An arginine sits on a strand of this target, a bacterial N-acetyltransferase, offering a binder both a positive charge and hydrogen-bond donors. Our binder is a nanobody, and residues are numbered sequentially along each chain rather than by an antibody scheme. Every structure and outcome here is a prediction, with no measured affinity behind it.

Target sequence: MSSDEITITNNPEKGRYETTVDGKLALLEYRDAGGQRYYTHTEVPPALEGRGIGSRLACAALDEAQAQQLSIVPLCPFVRSYIDRHPEYKPLVKF

Starting nanobody: QVQLQESGGGLVQPGGSLRLSCAASGTDFATNIMGWYRQAPGKERELVASILDEEYAAYAESVEGRFTISRDNVKNTLYLQMNSLKPEDTAMYYCRDVDEDSWGQGTQVTVSS

That arginine is target R31, which meets the backbone of binder T31 and forms a salt bridge with binder D99. Binder I33 rests against target R31, Y38 and L75, while binder Y56 covers target T40, L75, C76 and P77. Each trial mutates the reference, meaning the best design so far.

In trial 1, where I33V, S50G, L52D and A58D are made, predicted affinity falls steeply. No reliable pose emerges. The mutations shorten CDR1's I33 and put acids in CDR2 beside target T40 and the nonpolar V73, L75 and F95. Burying charge is costly, but no single mutation can be blamed.

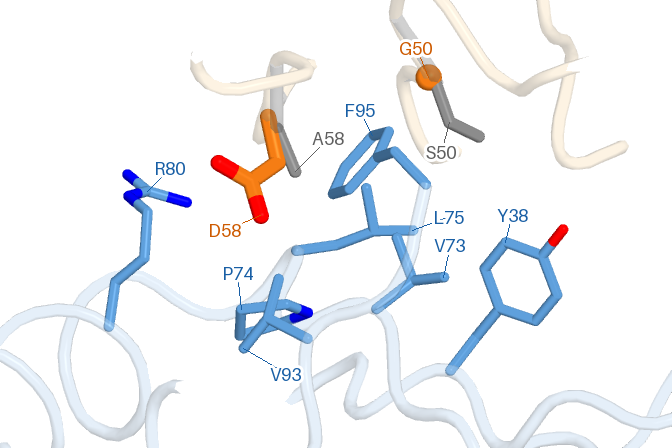
Binder A58D and S50G on the earlier pose near target Y38, V73, L75 and F95, with old side chains gray, new ones orange and target residues blue. Only one of the repeated predictions is pictured each time, with dashes for its possible hydrogen bonds; only those that persist from model to model count as bonds in the text.

Trial 2 combines T31A, I33V, I51M and Y59V, giving a predicted affinity loss. Binder A31 keeps the backbone hydrogen bond to target R31, and V33 keeps the isoleucine's partners. Binder L52 leaves target T40, though new hydrogen bonds reach target Q36 and H41. Extra contacts need not mean a better fit.

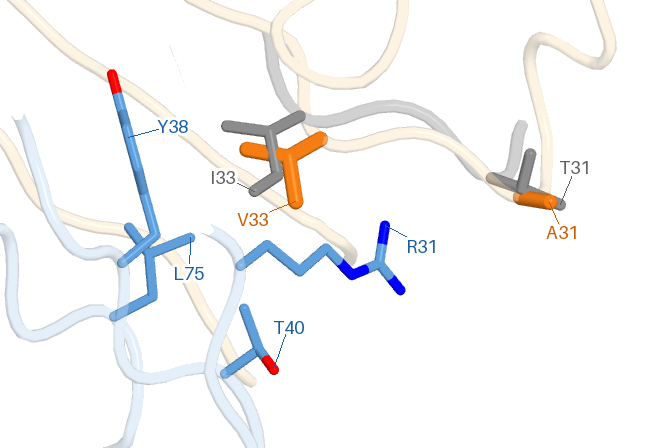
Binder I33V and T31A with target R31, Y38, T40 and L75.

Trial 3 sets N32G with I33F against the reference, and modelled binding is far inferior. The complex cannot be placed with confidence. Binder N32 only grazed target R31, whereas I33 fitted against R31, Y38 and L75. A phenyl ring may be too bulky there, or glycine may loosen CDR1.

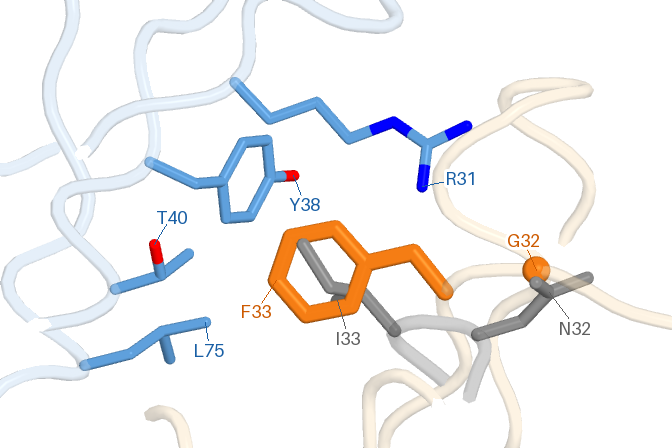
Binder I33F and N32G with target R31, Y38, T40 and L75.

The variant in trial 4, N32D with D99R, is predicted to bind less strongly. Neither new residue holds a steady contact. In CDR3, the acid that paired with target R31 now shares its charge, so the lost salt bridge is a likely cause.

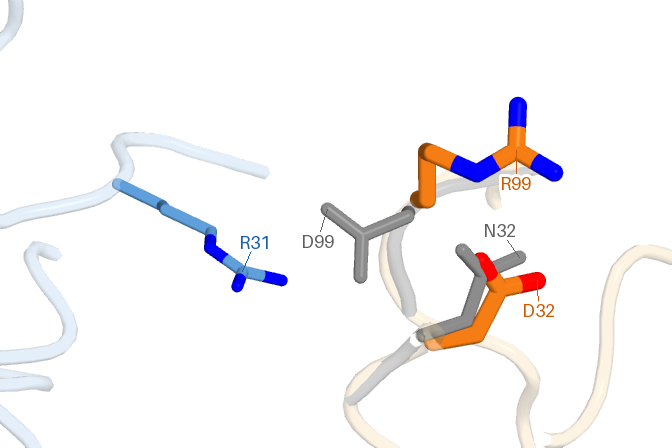
Binder D99R and N32D with target R31.

With N32A and A57Q in place in trial 5, the binder is expected to underperform the reference. Binder A32 still brushes target R31, and Q57 in CDR2 retains the backbone hydrogen bond to target R80. These contacts do not explain the loss.

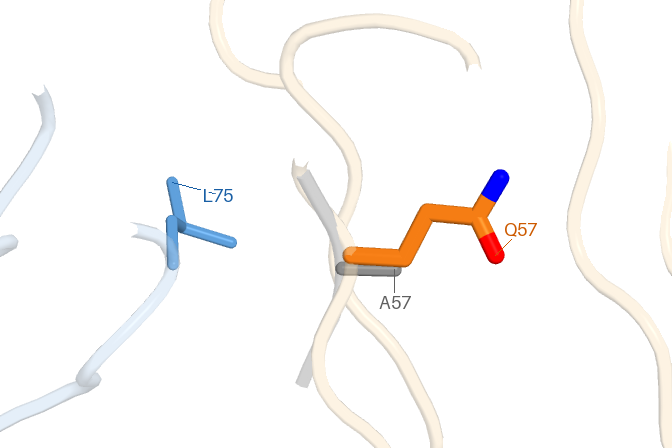
Binder A57Q with target L75.

Under D99S alone, in trial 6, predicted binding is impaired. Serine is short and neutral, and it loses steady contact with the target. This isolates position 99 and suggests that the salt bridge to target R31 is worth keeping.

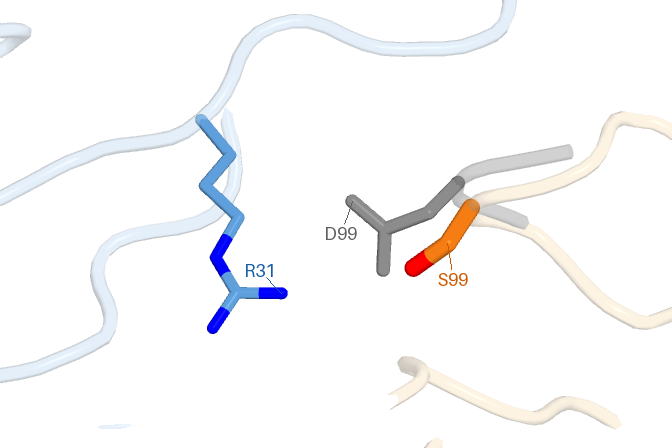
Binder D99S with target R31.

Where V98D is made in trial 7, computed affinity is roughly preserved. Like valine, this CDR3 aspartate lies against target Y38, but it adds a hydrogen bond to it. The cost of stripping water from an acid may offset that bond. The reference stays unchanged.

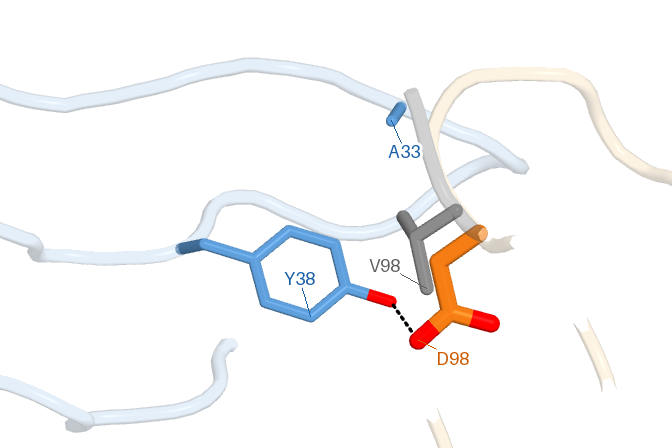
Binder V98D with target A33 and Y38.

Trial 8 pairs Y59E with D99E, giving a predicted affinity gain. Binder E99 keeps the salt bridge to target R31, and E59, like the tyrosine, only skims target F95. Binder A58 now settles against target F95, and binder V98 against target A33. The longer acid may let the binder seat better, though neither mutation is tested alone. Both enter the reference.

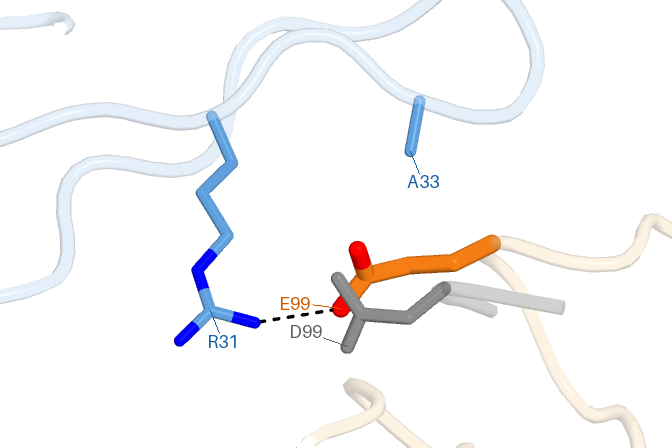
Binder D99E with target R31 and A33.

Trial 9 compares I33V, I51A, V98F and E99R with this reference, and modelled binding is inferior. The salt bridge disappears, binder V33 leaves target Y38 and L75, and binder F98 trades target Y38 for G34. CDR2 gains contacts with target Y38 and R31 but gives up those with T40, P77 and R80, suggesting a shifted pose.

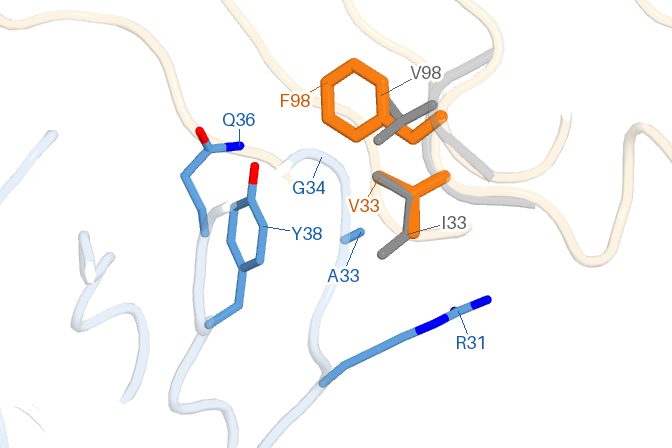
Binder V98F and I33V near target R31, A33, G34 and Y38, with the old binder laid onto the new pose.

The I33L and L52E variant of trial 10 is predicted to bind much less strongly. Binder E52 stays against target T40 and gains a salt bridge to target R31, while binder L33 no longer reaches target L75. Leucine's different branching may fit poorly, or the acid may be unwelcome at position 52. Either way, another salt bridge does not rescue the design.

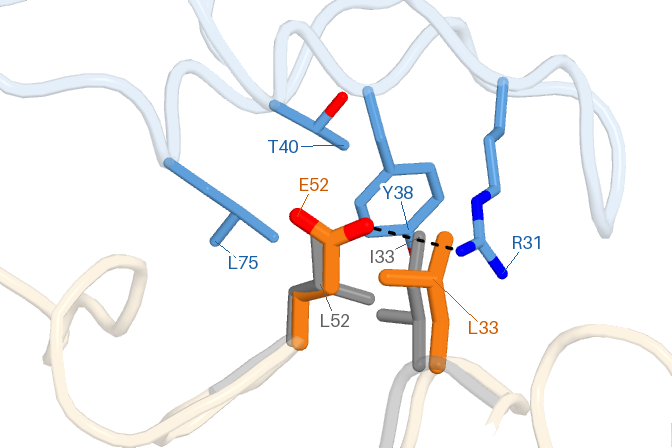
Binder I33L and L52E with target R31, Y38, T40 and L75.

With E55G in place in trial 11, the binder is expected to outbind the reference. The CDR2 glutamate only grazed target P77, and glycine lightly touches target L75, P77 and R80. Such faint contacts explain little, but a smaller, more flexible residue may let the loop settle closer. G55 is carried forward.

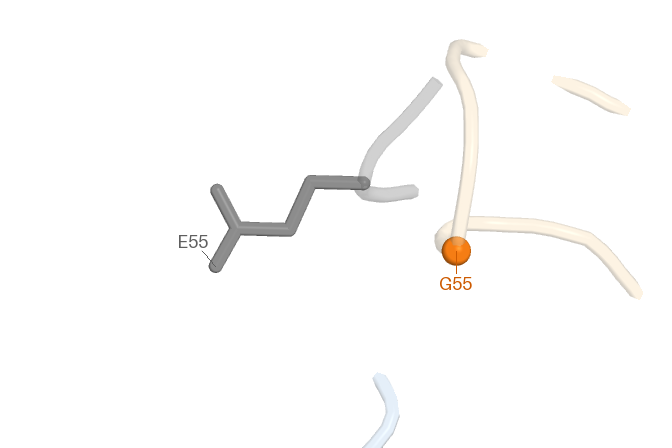
Binder E55G, with no target residue close enough to be drawn.

Under T31S, A57T, E59Y and V98E, in trial 12, predicted binding is improved. Binder S31 and T57 keep their backbone hydrogen bonds to target R31 and R80. Binder E98 gives up target A33 but both lies against and hydrogen-bonds to target Y38, and framework L47 gains target K94. Aspartate made similar contacts without a gain, so glutamate's extra reach or the accompanying mutations may matter. All four are kept, restoring the original Y59.

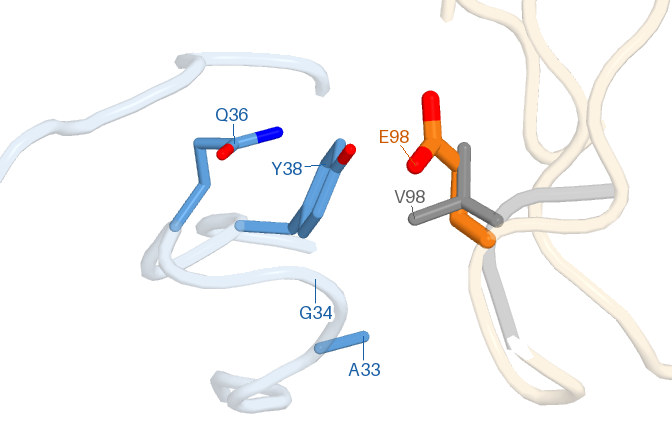
Binder V98E with target A33, G34, Q36 and Y38.

Where S31E and A58Q are made in trial 13, predicted affinity drops. Binder E31 keeps the backbone bond to target R31 without forming a salt bridge. Binder Q58 extends beyond target F95 to V73 and P74, where a polar amide may be poorly accommodated, though the two mutations cannot be separated.

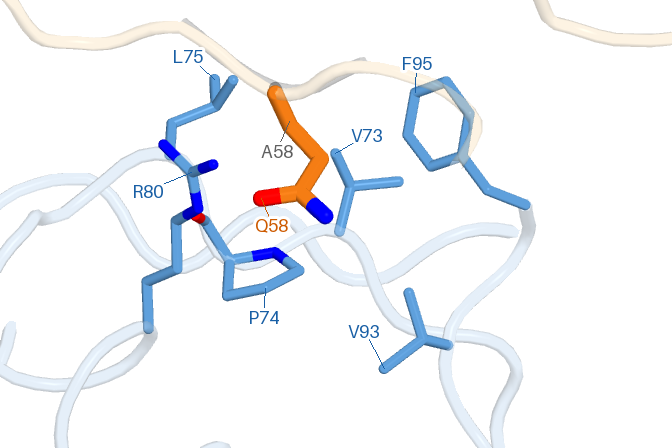
Binder A58Q with target V73, P74, L75 and F95.

Trial 14 makes T57D, giving roughly equal predicted affinity. The hydrogen bond to target R80 survives, as it does with alanine and glutamine, presumably because it uses the binder's backbone. The acid forms no salt bridge, and the reference keeps T57.

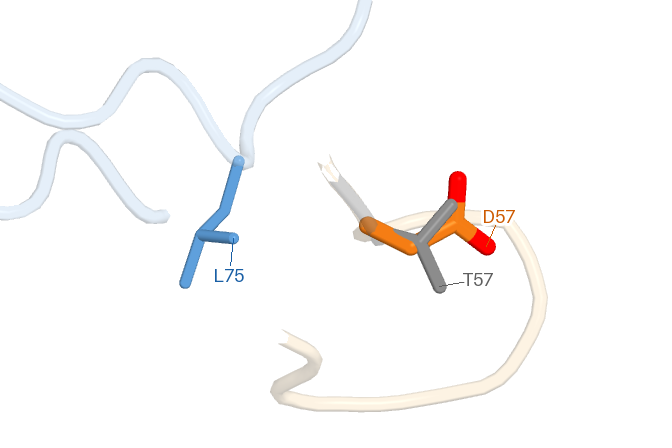
Binder T57D with target L75.

Trial 15 sets I33V, A58R, R96H and E99F against the reference, and modelled binding is far inferior. There is no dependable pose to read. The variant removes the acid facing target R31, trims I33, puts a large cation beside target F95 and alters a light touch on target G34 and Q36. Any of these could contribute.

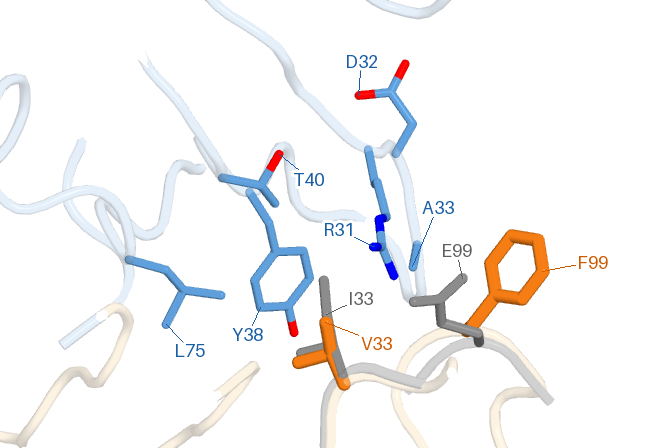
Binder I33V and E99F on the earlier pose near target R31, A33, Y38 and L75.

The E98P and E99R variant of trial 16 is predicted to bind much less strongly. Binder R99 brings a like charge close to target R31. Binder P98 contacts target A33 and Y38 and makes a backbone bond with G34, but loses the hydrogen bond to Y38. Binder S31, L47 and A58 also lose contacts, so repulsion and a stiffer CDR3 may disturb the wider interface.

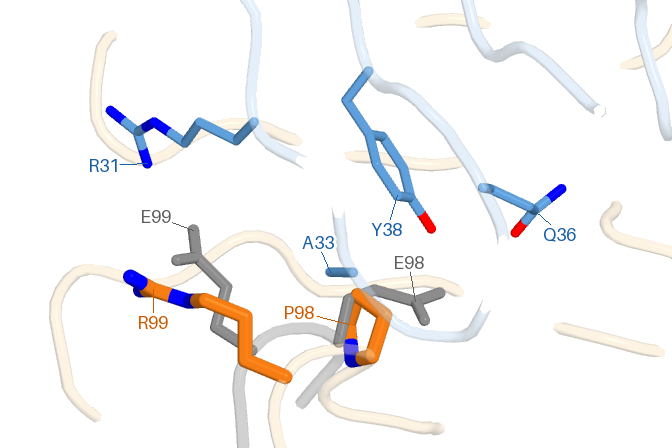
Binder E98P and E99R with target R31, A33, Q36 and Y38.

With S50R, L52E, Y56L and R96F in place in trial 17, the binder is expected to fall far short of the reference. No convincing complex is modelled. Arginine may crowd the space that binder S50 occupied near target Y38, V73 and L75, and leucine lacks the broad ring with which Y56 covered target T40 and L75 to P77.

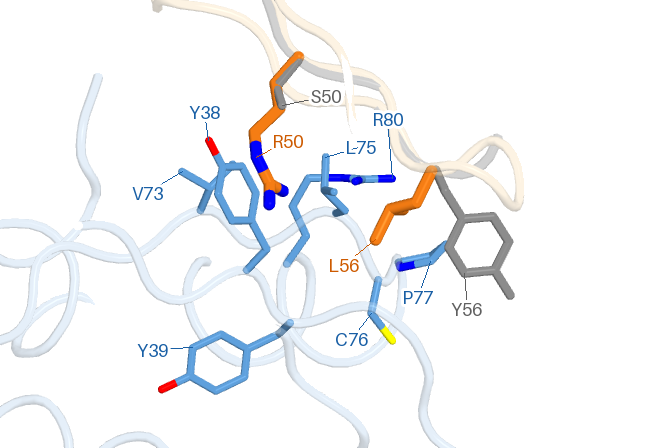
Binder Y56L and S50R on the earlier pose near target Y38, V73, L75, C76 and P77.

Under I33V, Y56F, A58Y and E99I, in trial 18, predicted binding is severely impaired. The pose is again uncertain. Binder F56 keeps the ring, but Y58 adds bulk beside target F95 and I99 cannot pair with target R31. With I33 also shortened, the tyrosine hydroxyl's own value remains unknown.

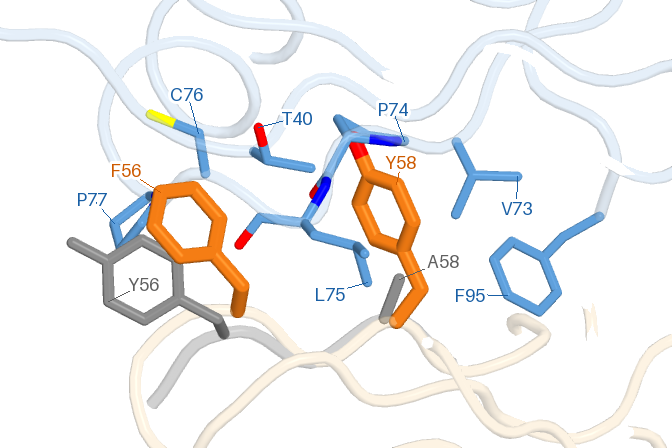
Binder Y56F and A58Y on the earlier pose near target T40, L75, P77 and F95.

The best design overall comes from trial 12 and carries T31S, E55G, A57T, V98E and D99E. Its interface is confidently modelled, and its predicted binding is far better than that of the start.

Final nanobody: QVQLQESGGGLVQPGGSLRLSCAASGTDFASNIMGWYRQAPGKERELVASILDEGYTAYAESVEGRFTISRDNVKNTLYLQMNSLKPEDTAMYYCRDEEEDSWGQGTQVTVSS

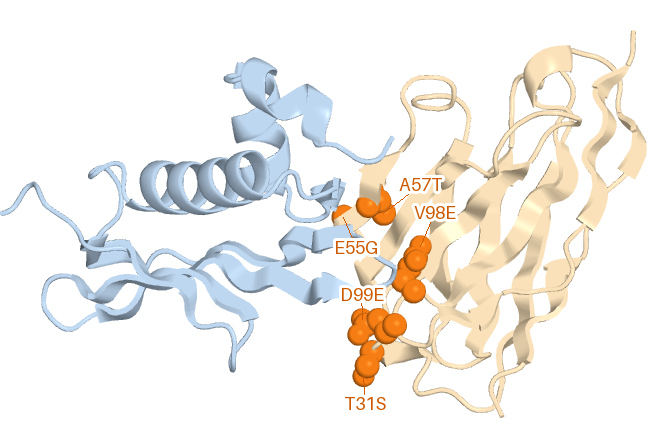
The final complex, with the target pale blue, the binder pale orange and side chains that differ from the start as orange spheres.

For this target, the predictions favor an acid at binder position 99 to pair with target R31, with glutamate in the best design. They also favor glycine at 55 and accept an acid at 98 that hydrogen-bonds to target Y38. Binder positions 31 and 57 reach target R31 and R80 through the backbone, so those bonds survive various side chains.

The rest of the favored interface is largely nonpolar. Binder I33 meets target R31, Y38 and L75, binder L52 meets target T40, and binder Y56 spans target T40 and L75 to P77. Binder L47, A58 and A60 gather around target F95. The predictions argue most clearly against a neutral or positive residue at 99. They also discourage replacing I33 or Y56, acidifying 52 and enlarging 58, although those mutations were only tried in combination with others.